# Redesigning a nanobody against an acyl-CoA thioester hydrolase

The target is an acyl-CoA thioester hydrolase from Desulfovibrionales.

Target sequence: MPKLSENFPQPEVWHKHKVFYGETDAMGVVYYANYLKWFEIARNTYISQQGLTYSEIEAKGVFLPVREAHCRYYKPAHFDEIIYIRAAISEWKRASFKFIYEITNYEKSIVLALGYTVHPCVDKKGKPIAVPSWLKQACTIT

Starting nanobody, numbered sequentially along the chain: DVQLQASGGGSVQAGGSLRLSCVASQNISSFKGIGWYRQVPGSQRERVALIVEDETFYAGSVEGRFTISRDNAKNSIYLQMNNLKPEDSAVYYCRARSRRIYWGQGTQVTVSS

The predicted pose of the binder on its target:
Amino acid sequence: MPKLSENFPQPEVWHKHKVFYGETDAMGVVYYANYLKWFEIARNTYISQQGLTYSEIEAKGVFLPVREAHCRYYKPAHFDEIIYIRAAISEWKRASFKFIYEITNYEKSIVLALGYTVHPCVDKKGKPIAVPSWLKQACTIT
Amino acid sequence: DVQLQASGGGSVQAGGSLRLSCVASQNISSFKGIGWYRQVPGSQRERVALIVEDETFYAGSVEGRFTISRDNAKNSIYLQMNNLKPEDSAVYYCRARSRRIYWGQGTQVTVSS
Repeated sequence: MPKLSENFPQPEVWHKHKVFYGETDAMGVVYYANYLKWFEIARNTYISQQGLTYSEIEAKGVFLPVREAHCRYYKPAHFDEIIYIRAAISEWKRASFKFIYEITNYEKSIVLALGYTVHPCVDKKGKPIAVPSWLKQACTIT
Repeated sequence: DVQLQASGGGSVQAGGSLRLSCVASQNISSFKGIGWYRQVPGSQRERVALIVEDETFYAGSVEGRFTISRDNAKNSIYLQMNNLKPEDSAVYYCRARSRRIYWGQGTQVTVSS
């Protein structure tokens, strides 16, 4: 069983989520695809914590599609449970960056899922561009 | 620990101007993000303006009317608010981010019709 990372990248966000009935299947467990939506919600919370919105980033000509998404499931989440989605940027490359995620129970004591998404920086035409220094600066503490 | 002291609030009629100031206890040149937020009772704080490096960002409701700036020599952050509307009435907070997020005490802005 994986443990919560002790060296999780900073800054980080913890998004609190209550599992809705519509997110679960007939077995009463969360349908696997909803975890990717939770990742997206956590990224929005993360960007908001920096004082930005995705639409403002796009207004500066910077677009951040998802190139890769990965989720590994360890323990199910159930209807009406409160969970946390922990998110941070773990790696910066010249023209892309990587978010990582840990999903936990309410007590933040048990890992339910781990994952990552990879985001190239592209212009309006989809052409790769360097990660703007202001975007990286907004998402770092050093 | 960083302390932020906000001031410059007050009452003004619609169409008027105010300038908010925020003085930091530490050198602001090293902060990763500097901004102004506002809050109406019963609502969440909303970001009004932000500076990151040389880039500025504004809420759509204030763009063209408000200007954020900073003076590193005075450790100060400013919000110039022009053409004020009753909808701009709120408590305004400055916010700075370094290793942590720091908030100033609020300063009340009241815009009357």

Every structure and binding outcome here is a computed prediction, with nothing measured in the lab.

## The CDR3 and CDR2 loops

The first mutant is R97K+S98P, in the nanobody's CDR3. Arg97 hydrogen-bonds to the target backbone at Gln137, Ala138 and Thr140 and rests against Ala138, while Ser98 only grazes the target's Ile141. Predicted affinity is essentially unchanged, so the starting sequence remains the working design. Lys97 bonds to the target's Gln50 and the Ala138 backbone, and Pro98 makes backbone hydrogen bonds with Thr142. These gains may simply offset the losses.

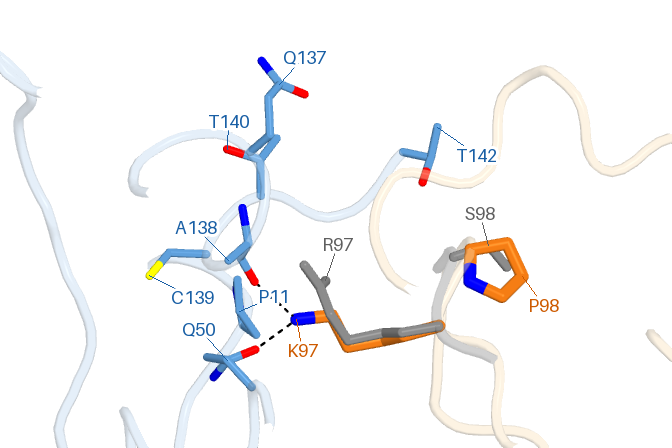
R97K+S98P, with old side chains in gray, new ones in orange and target residues, including Gln50, Ala138 and Thr142, in blue. Throughout, dashed lines are the polar contacts of just the one model drawn; the text counts only contacts that most of the models share.

V52E+E55Y changes CDR2, where Val52 lies against the target's Trp134 and Ala138, and Glu55 touches Trp134 and forms a salt bridge with Lys60. Predicted affinity decreases sharply, and the pair is dropped. The complex has no reliable pose to inspect. Putting a charge on a nonpolar surface and removing a salt bridge could each be costly.

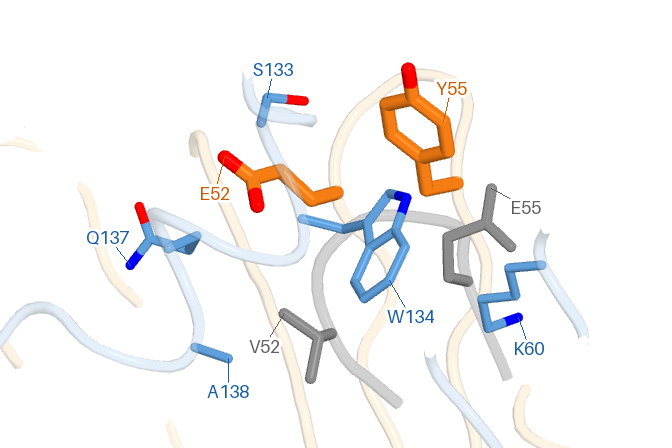
V52E+E55Y beside the target's Lys60, Trp134 and Ala138.

R97T+S98N again replaces the arginine that bonds to the target backbone and the serine near Ile141. This is expected to hurt, and it is not kept. Neither new residue holds a consistent contact with the target. Threonine is probably too short to reach the backbone carbonyls available to arginine, though Asn98 may share the blame.

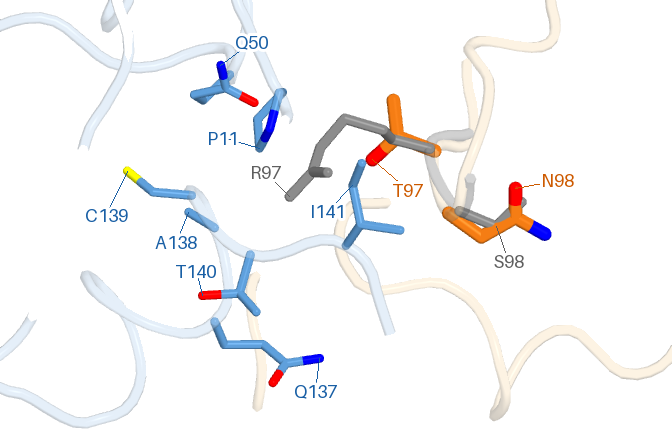
R97T+S98N near the target's Gln50 and the stretch from Gln137 to Ile141.

F57Y+R97K pairs the lysine substitution with one at CDR2's Phe57, whose ring sits among the target's Leu52, Glu56, Lys60 and Trp134. Predicted affinity is much lower, so the working design stands. No dependable pose emerges. Since Lys97 was tolerated in the first mutant, suspicion falls on Tyr57, whose extra hydroxyl may not fit this site.

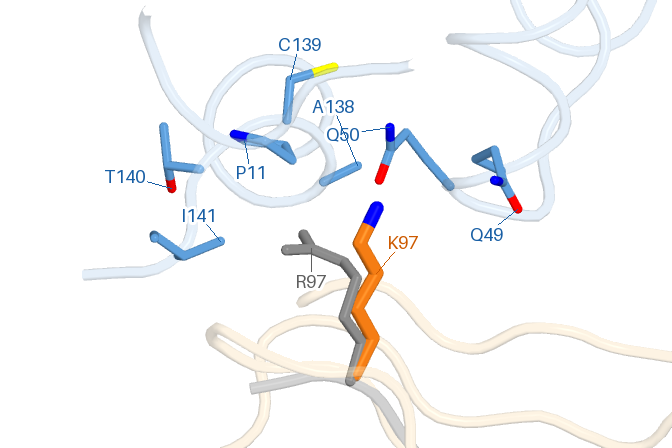
R97K from this mutant, laid onto the earlier design's pose, near the target's Gln50, Ala138 and Thr140.

Y58H alters the next CDR2 residue, a tyrosine that only brushes the target's Glu56. Predicted affinity holds about steady, and the substitution is not adopted. Histidine makes similarly faint contact, while the framework's Arg47 stops packing against the target's Gly51. Position 58 seems peripheral, at least for these two rings.

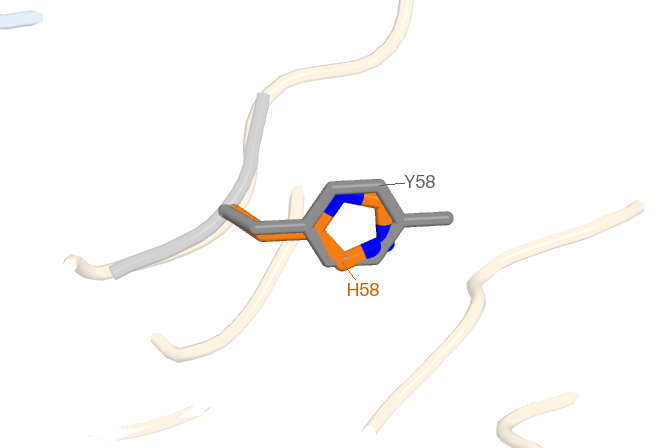
Y58H, with no target residue close enough to be drawn.

R97K now comes alone, replacing the arginine that bonds to the target backbone at Gln137, Ala138 and Thr140. Predicted affinity increases, and this becomes the working design. Lys97 keeps the bond to the Ala138 backbone and adds one to the target's Gln50. Its slim, flexible side chain may be better suited to bridging these two segments. In hindsight, Pro98 appears to have cancelled this benefit, and Tyr57 to have overwhelmed it.

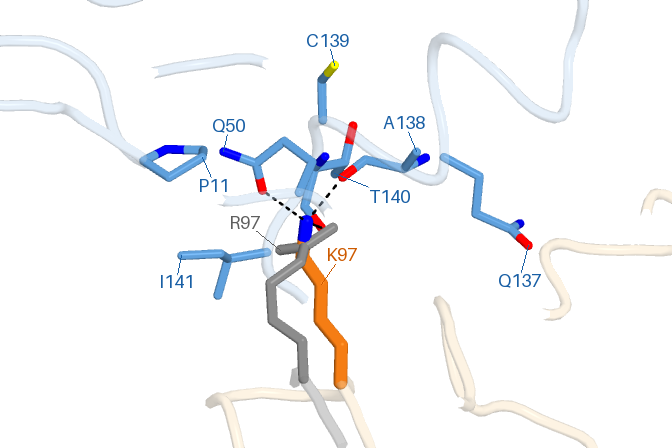
R97K among the target's Gln50, Gln137, Ala138 and Thr140.

## Around the target's Leu52 and Trp134

In L50V+R99Y, the outgoing CDR2 leucine lies against the target's Gly51 and Leu52, and the CDR3 arginine makes only glancing contact with Ile141 and Thr142. The pair is expected to hurt badly and is set aside. The model cannot place this nanobody with confidence. A shorter valine could leave a gap in the nonpolar packing, but its effect cannot be separated from that of Tyr99.

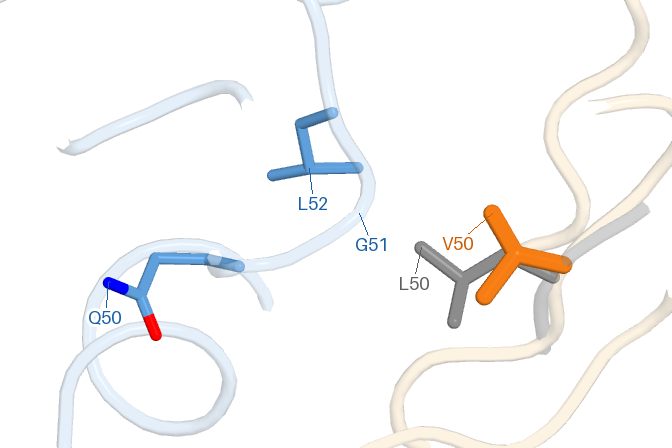
L50V next to the target's Gln50, Gly51 and Leu52.

V52L+E55D lengthens one side chain and shortens another. In the working design, Val52 touches the target's Trp134, Gln137 and Ala138, while Glu55 lies against Trp134 and Lys60 and pairs with the lysine's charge. Predicted affinity falls steeply, and neither change is kept. The new leucine still meets Trp134 and Ala138 but trades Gln137 for the target's own Leu52. Asp55 retains the salt bridge and loses the packing. Even conservative changes may upset a close fit here.

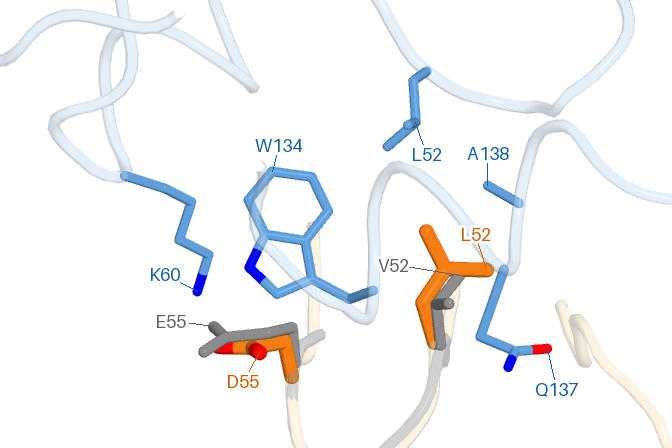
V52L+E55D with the target's Leu52, Lys60, Trp134 and Ala138.

## CDR1 and the contacts at Gln50 and Lys60

F31Y+K97I replaces CDR1's Phe31, which has no lasting target contact, and Lys97, which bonds to the target's Gln50 and Ala138 backbone. Predicted affinity is far lower, so Phe31 and Lys97 stay. Tyr31 makes no regular contact either, and Ile97 merely leans on Gln50. An isoleucine side chain cannot donate hydrogen bonds, a likely cost, although Tyr31 could also disturb its loop.

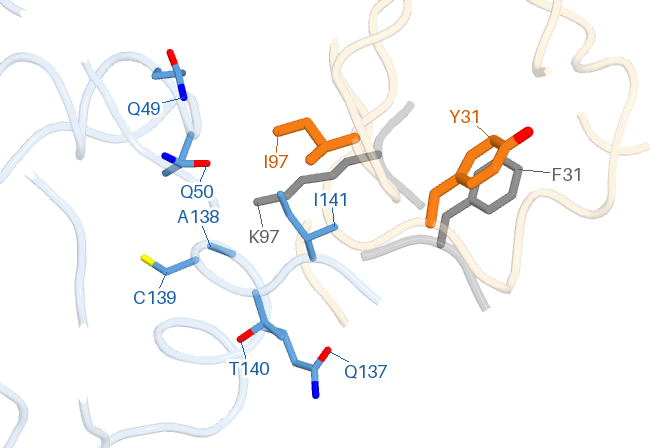
F31Y+K97I, shown with the target's Gln50, Ala138 and Thr140.

K32T+F57Q changes CDR1's Lys32, which rests on the target's Gln137 and Thr142, along with the Phe57 ring between Leu52, Glu56, Lys60 and Trp134. A large decrease in predicted affinity rules the pair out. There is no trustworthy pose. Polar glutamine is plausibly a poor replacement for a flat, nonpolar ring, while the effect of Thr32 is unknown.

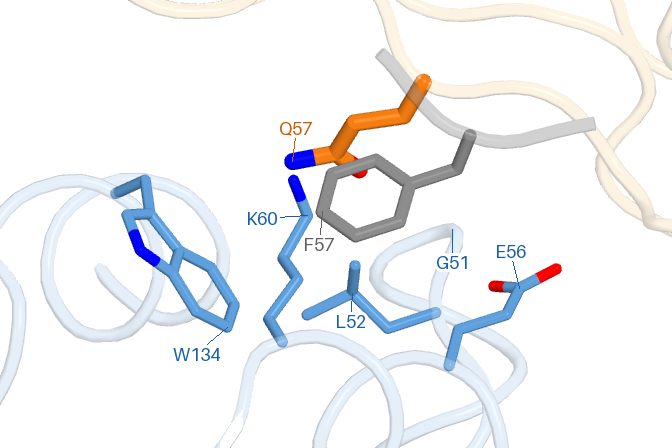
F57Q amid the target's Leu52, Glu56, Lys60 and Trp134.

E55R+Y58K puts positive charges in place of Glu55, the partner of the target's Lys60, and Tyr58, at the fringe of Glu56. This is expected to hurt severely, and the working design is unchanged. No convincing pose is found. Arg55 would turn attraction to Lys60 into repulsion, which is a likely explanation, though Lys58 is not tested separately.

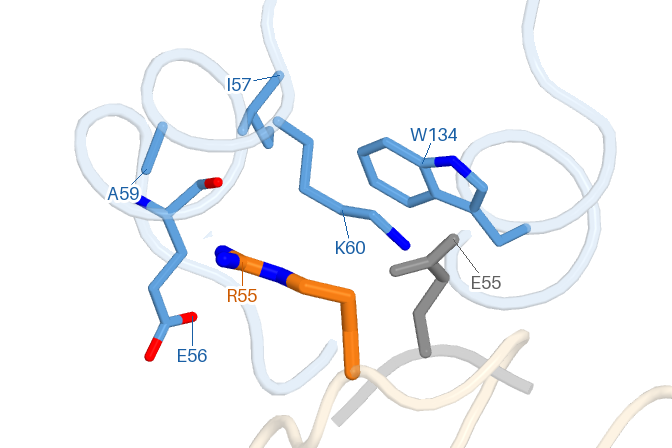
E55R near the target's Glu56, Lys60 and Trp134.

F57V+K97G shrinks both the ring beside the target's Leu52 and Trp134 and the lysine linking Gln50 with Ala138. Predicted affinity drops a long way, and the mutant is discarded. Its pose is too uncertain to read. Valine offers much less surface than phenylalanine, and glycine has no side chain to bond with, so both sites probably suffer.

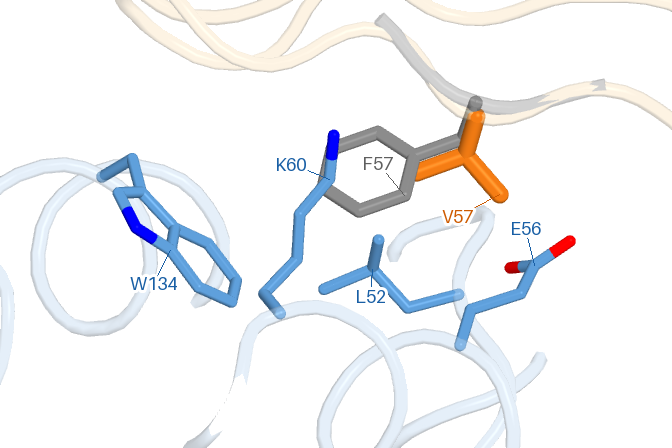
F57V, laid onto the earlier design's pose, with the target's Leu52, Glu56, Lys60 and Trp134.

## The target's C-terminal end and its neighbors

K32N+I34V falls entirely within CDR1. Lys32 lies against the target's Gln137 and Thr142, while Ile34 has no persistent target contact. Predicted affinity is higher, and both substitutions join Lys97 in the working design. Asn32 hydrogen-bonds to the target backbone at Gln137, Thr140 and Thr142, bonds to the Thr142 side chain, and nestles against Gln137 and Ile141. A short amide that both donates and accepts hydrogen bonds seems well matched to this exposed backbone. Val34 stays off the interface but could contribute indirectly.

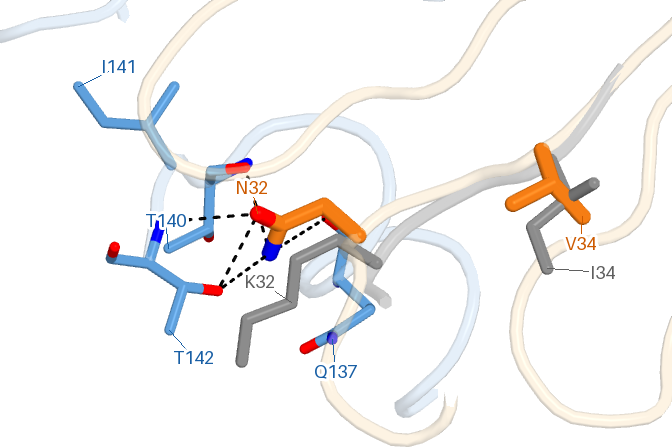
K32N+I34V by the target's Gln137, Thr140, Ile141 and Thr142.

Next is E53Y+S98A. CDR2's Glu53 hydrogen-bonds to the target's Ser133 and the Trp134 backbone, and lies along both residues and Gln137. Ser98 now shares a backbone-to-backbone bond with Thr142. Predicted affinity decreases greatly, so the pair is left behind. Ala98 preserves that backbone bond, whereas Tyr53 keeps the packing but loses the hydrogen bonds. This points toward position 53, where a carboxylate probably suits the donors at the start of the target's helix.

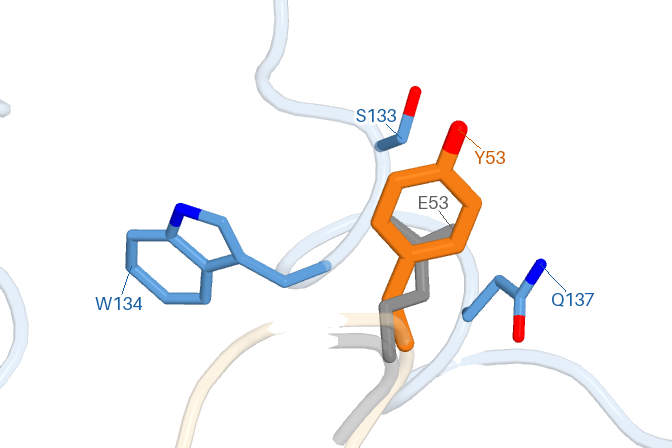
E53Y against the target's Ser133, Trp134 and Gln137.

G33S+I101F changes a CDR1 glycine with no stable target contact and a CDR3 isoleucine that just reaches the target's Gln49. The pair is expected to help, and it is carried into the working design. Phe101 settles against Gln49, while Ser33 remains off the interface. New hydrogen bonds appear elsewhere too: Asn32 to the target's Thr140, Arg95 to the Gln50 backbone, and Lys97 to the Thr140 backbone. The larger ring may seat CDR3 better, or serine may steady CDR1; the credit cannot be divided.

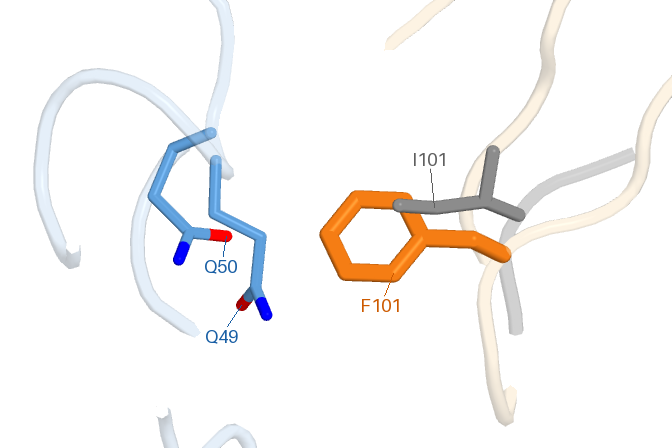
I101F beside the target's Gln49 and Gln50.

N32H replaces the asparagine that now bonds to the backbones and side chains of the target's Thr140 and Thr142 and touches Gln137 and Ile141. Predicted affinity is much lower, and Asn32 is retained. Histidine bonds to Gln137 and the Thr142 backbone but loses the bonds to Thr140 and the Thr142 side chain. Neither it nor Lys97 packs against Ile141 any longer. The bulkier ring apparently cannot reproduce the amide's geometry.

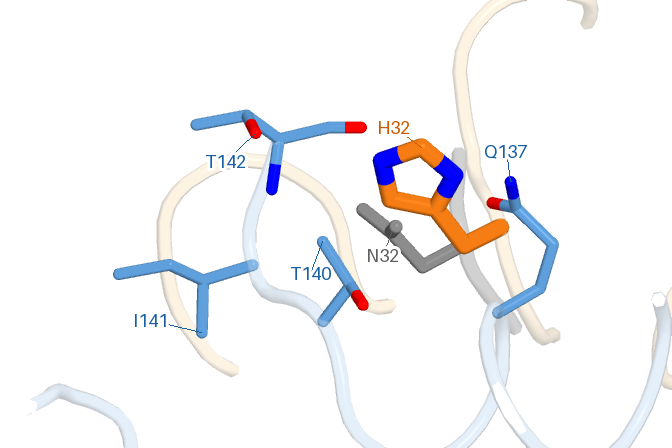
N32H among the target's Gln137, Thr140, Ile141 and Thr142.

## The whole interface

The best design overall carries K32N+G33S+I34V+R97K+I101F. Its predicted affinity is far higher than that of the starting nanobody, and its interface is modelled with confidence.

Final sequence: DVQLQASGGGSVQAGGSLRLSCVASQNISSFNSVGWYRQVPGSQRERVALIVEDETFYAGSVEGRFTISRDNAKNSIYLQMNNLKPEDSAVYYCRAKSRRFYWGQGTQVTVSS

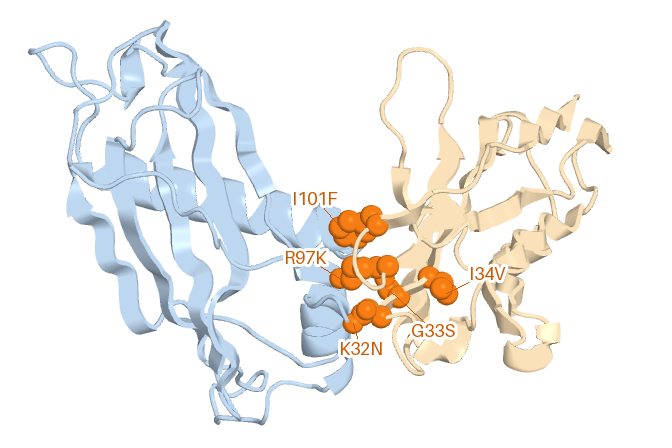
The final complex, with the target in pale blue, the nanobody in pale orange and side chains that differ from the start as orange spheres.

Around the target's Leu52 and Trp134, the predictions favor the original nonpolar set of Leu50, Val52 and Phe57, with phenylalanine preferred even over tyrosine. Charged nanobody residues border this patch: Arg47 pairs with the target's Glu56, Glu55 with Lys60, and Glu53 hydrogen-bonds at Ser133 and Trp134. Every mutant that alters Leu50, Val52, Glu53, Glu55 or Phe57 has much lower predicted affinity, although each carries a second substitution.

Along the target's Gln137 to Thr142, the predictions favor well-placed hydrogen bonds: a compact amide at nanobody position 32, a long, flexible lysine at 97 that also reaches Gln50, and the backbone of residue 98. Arg95 bonds to the target backbone at Gln49 and Gln50, and an aromatic ring at 101, introduced together with Ser33, covers Gln49. They argue against histidine at 32, short or nonpolar side chains at 97, a positive charge facing Lys60, and changes of size or polarity in the CDR2 residues that meet Trp134.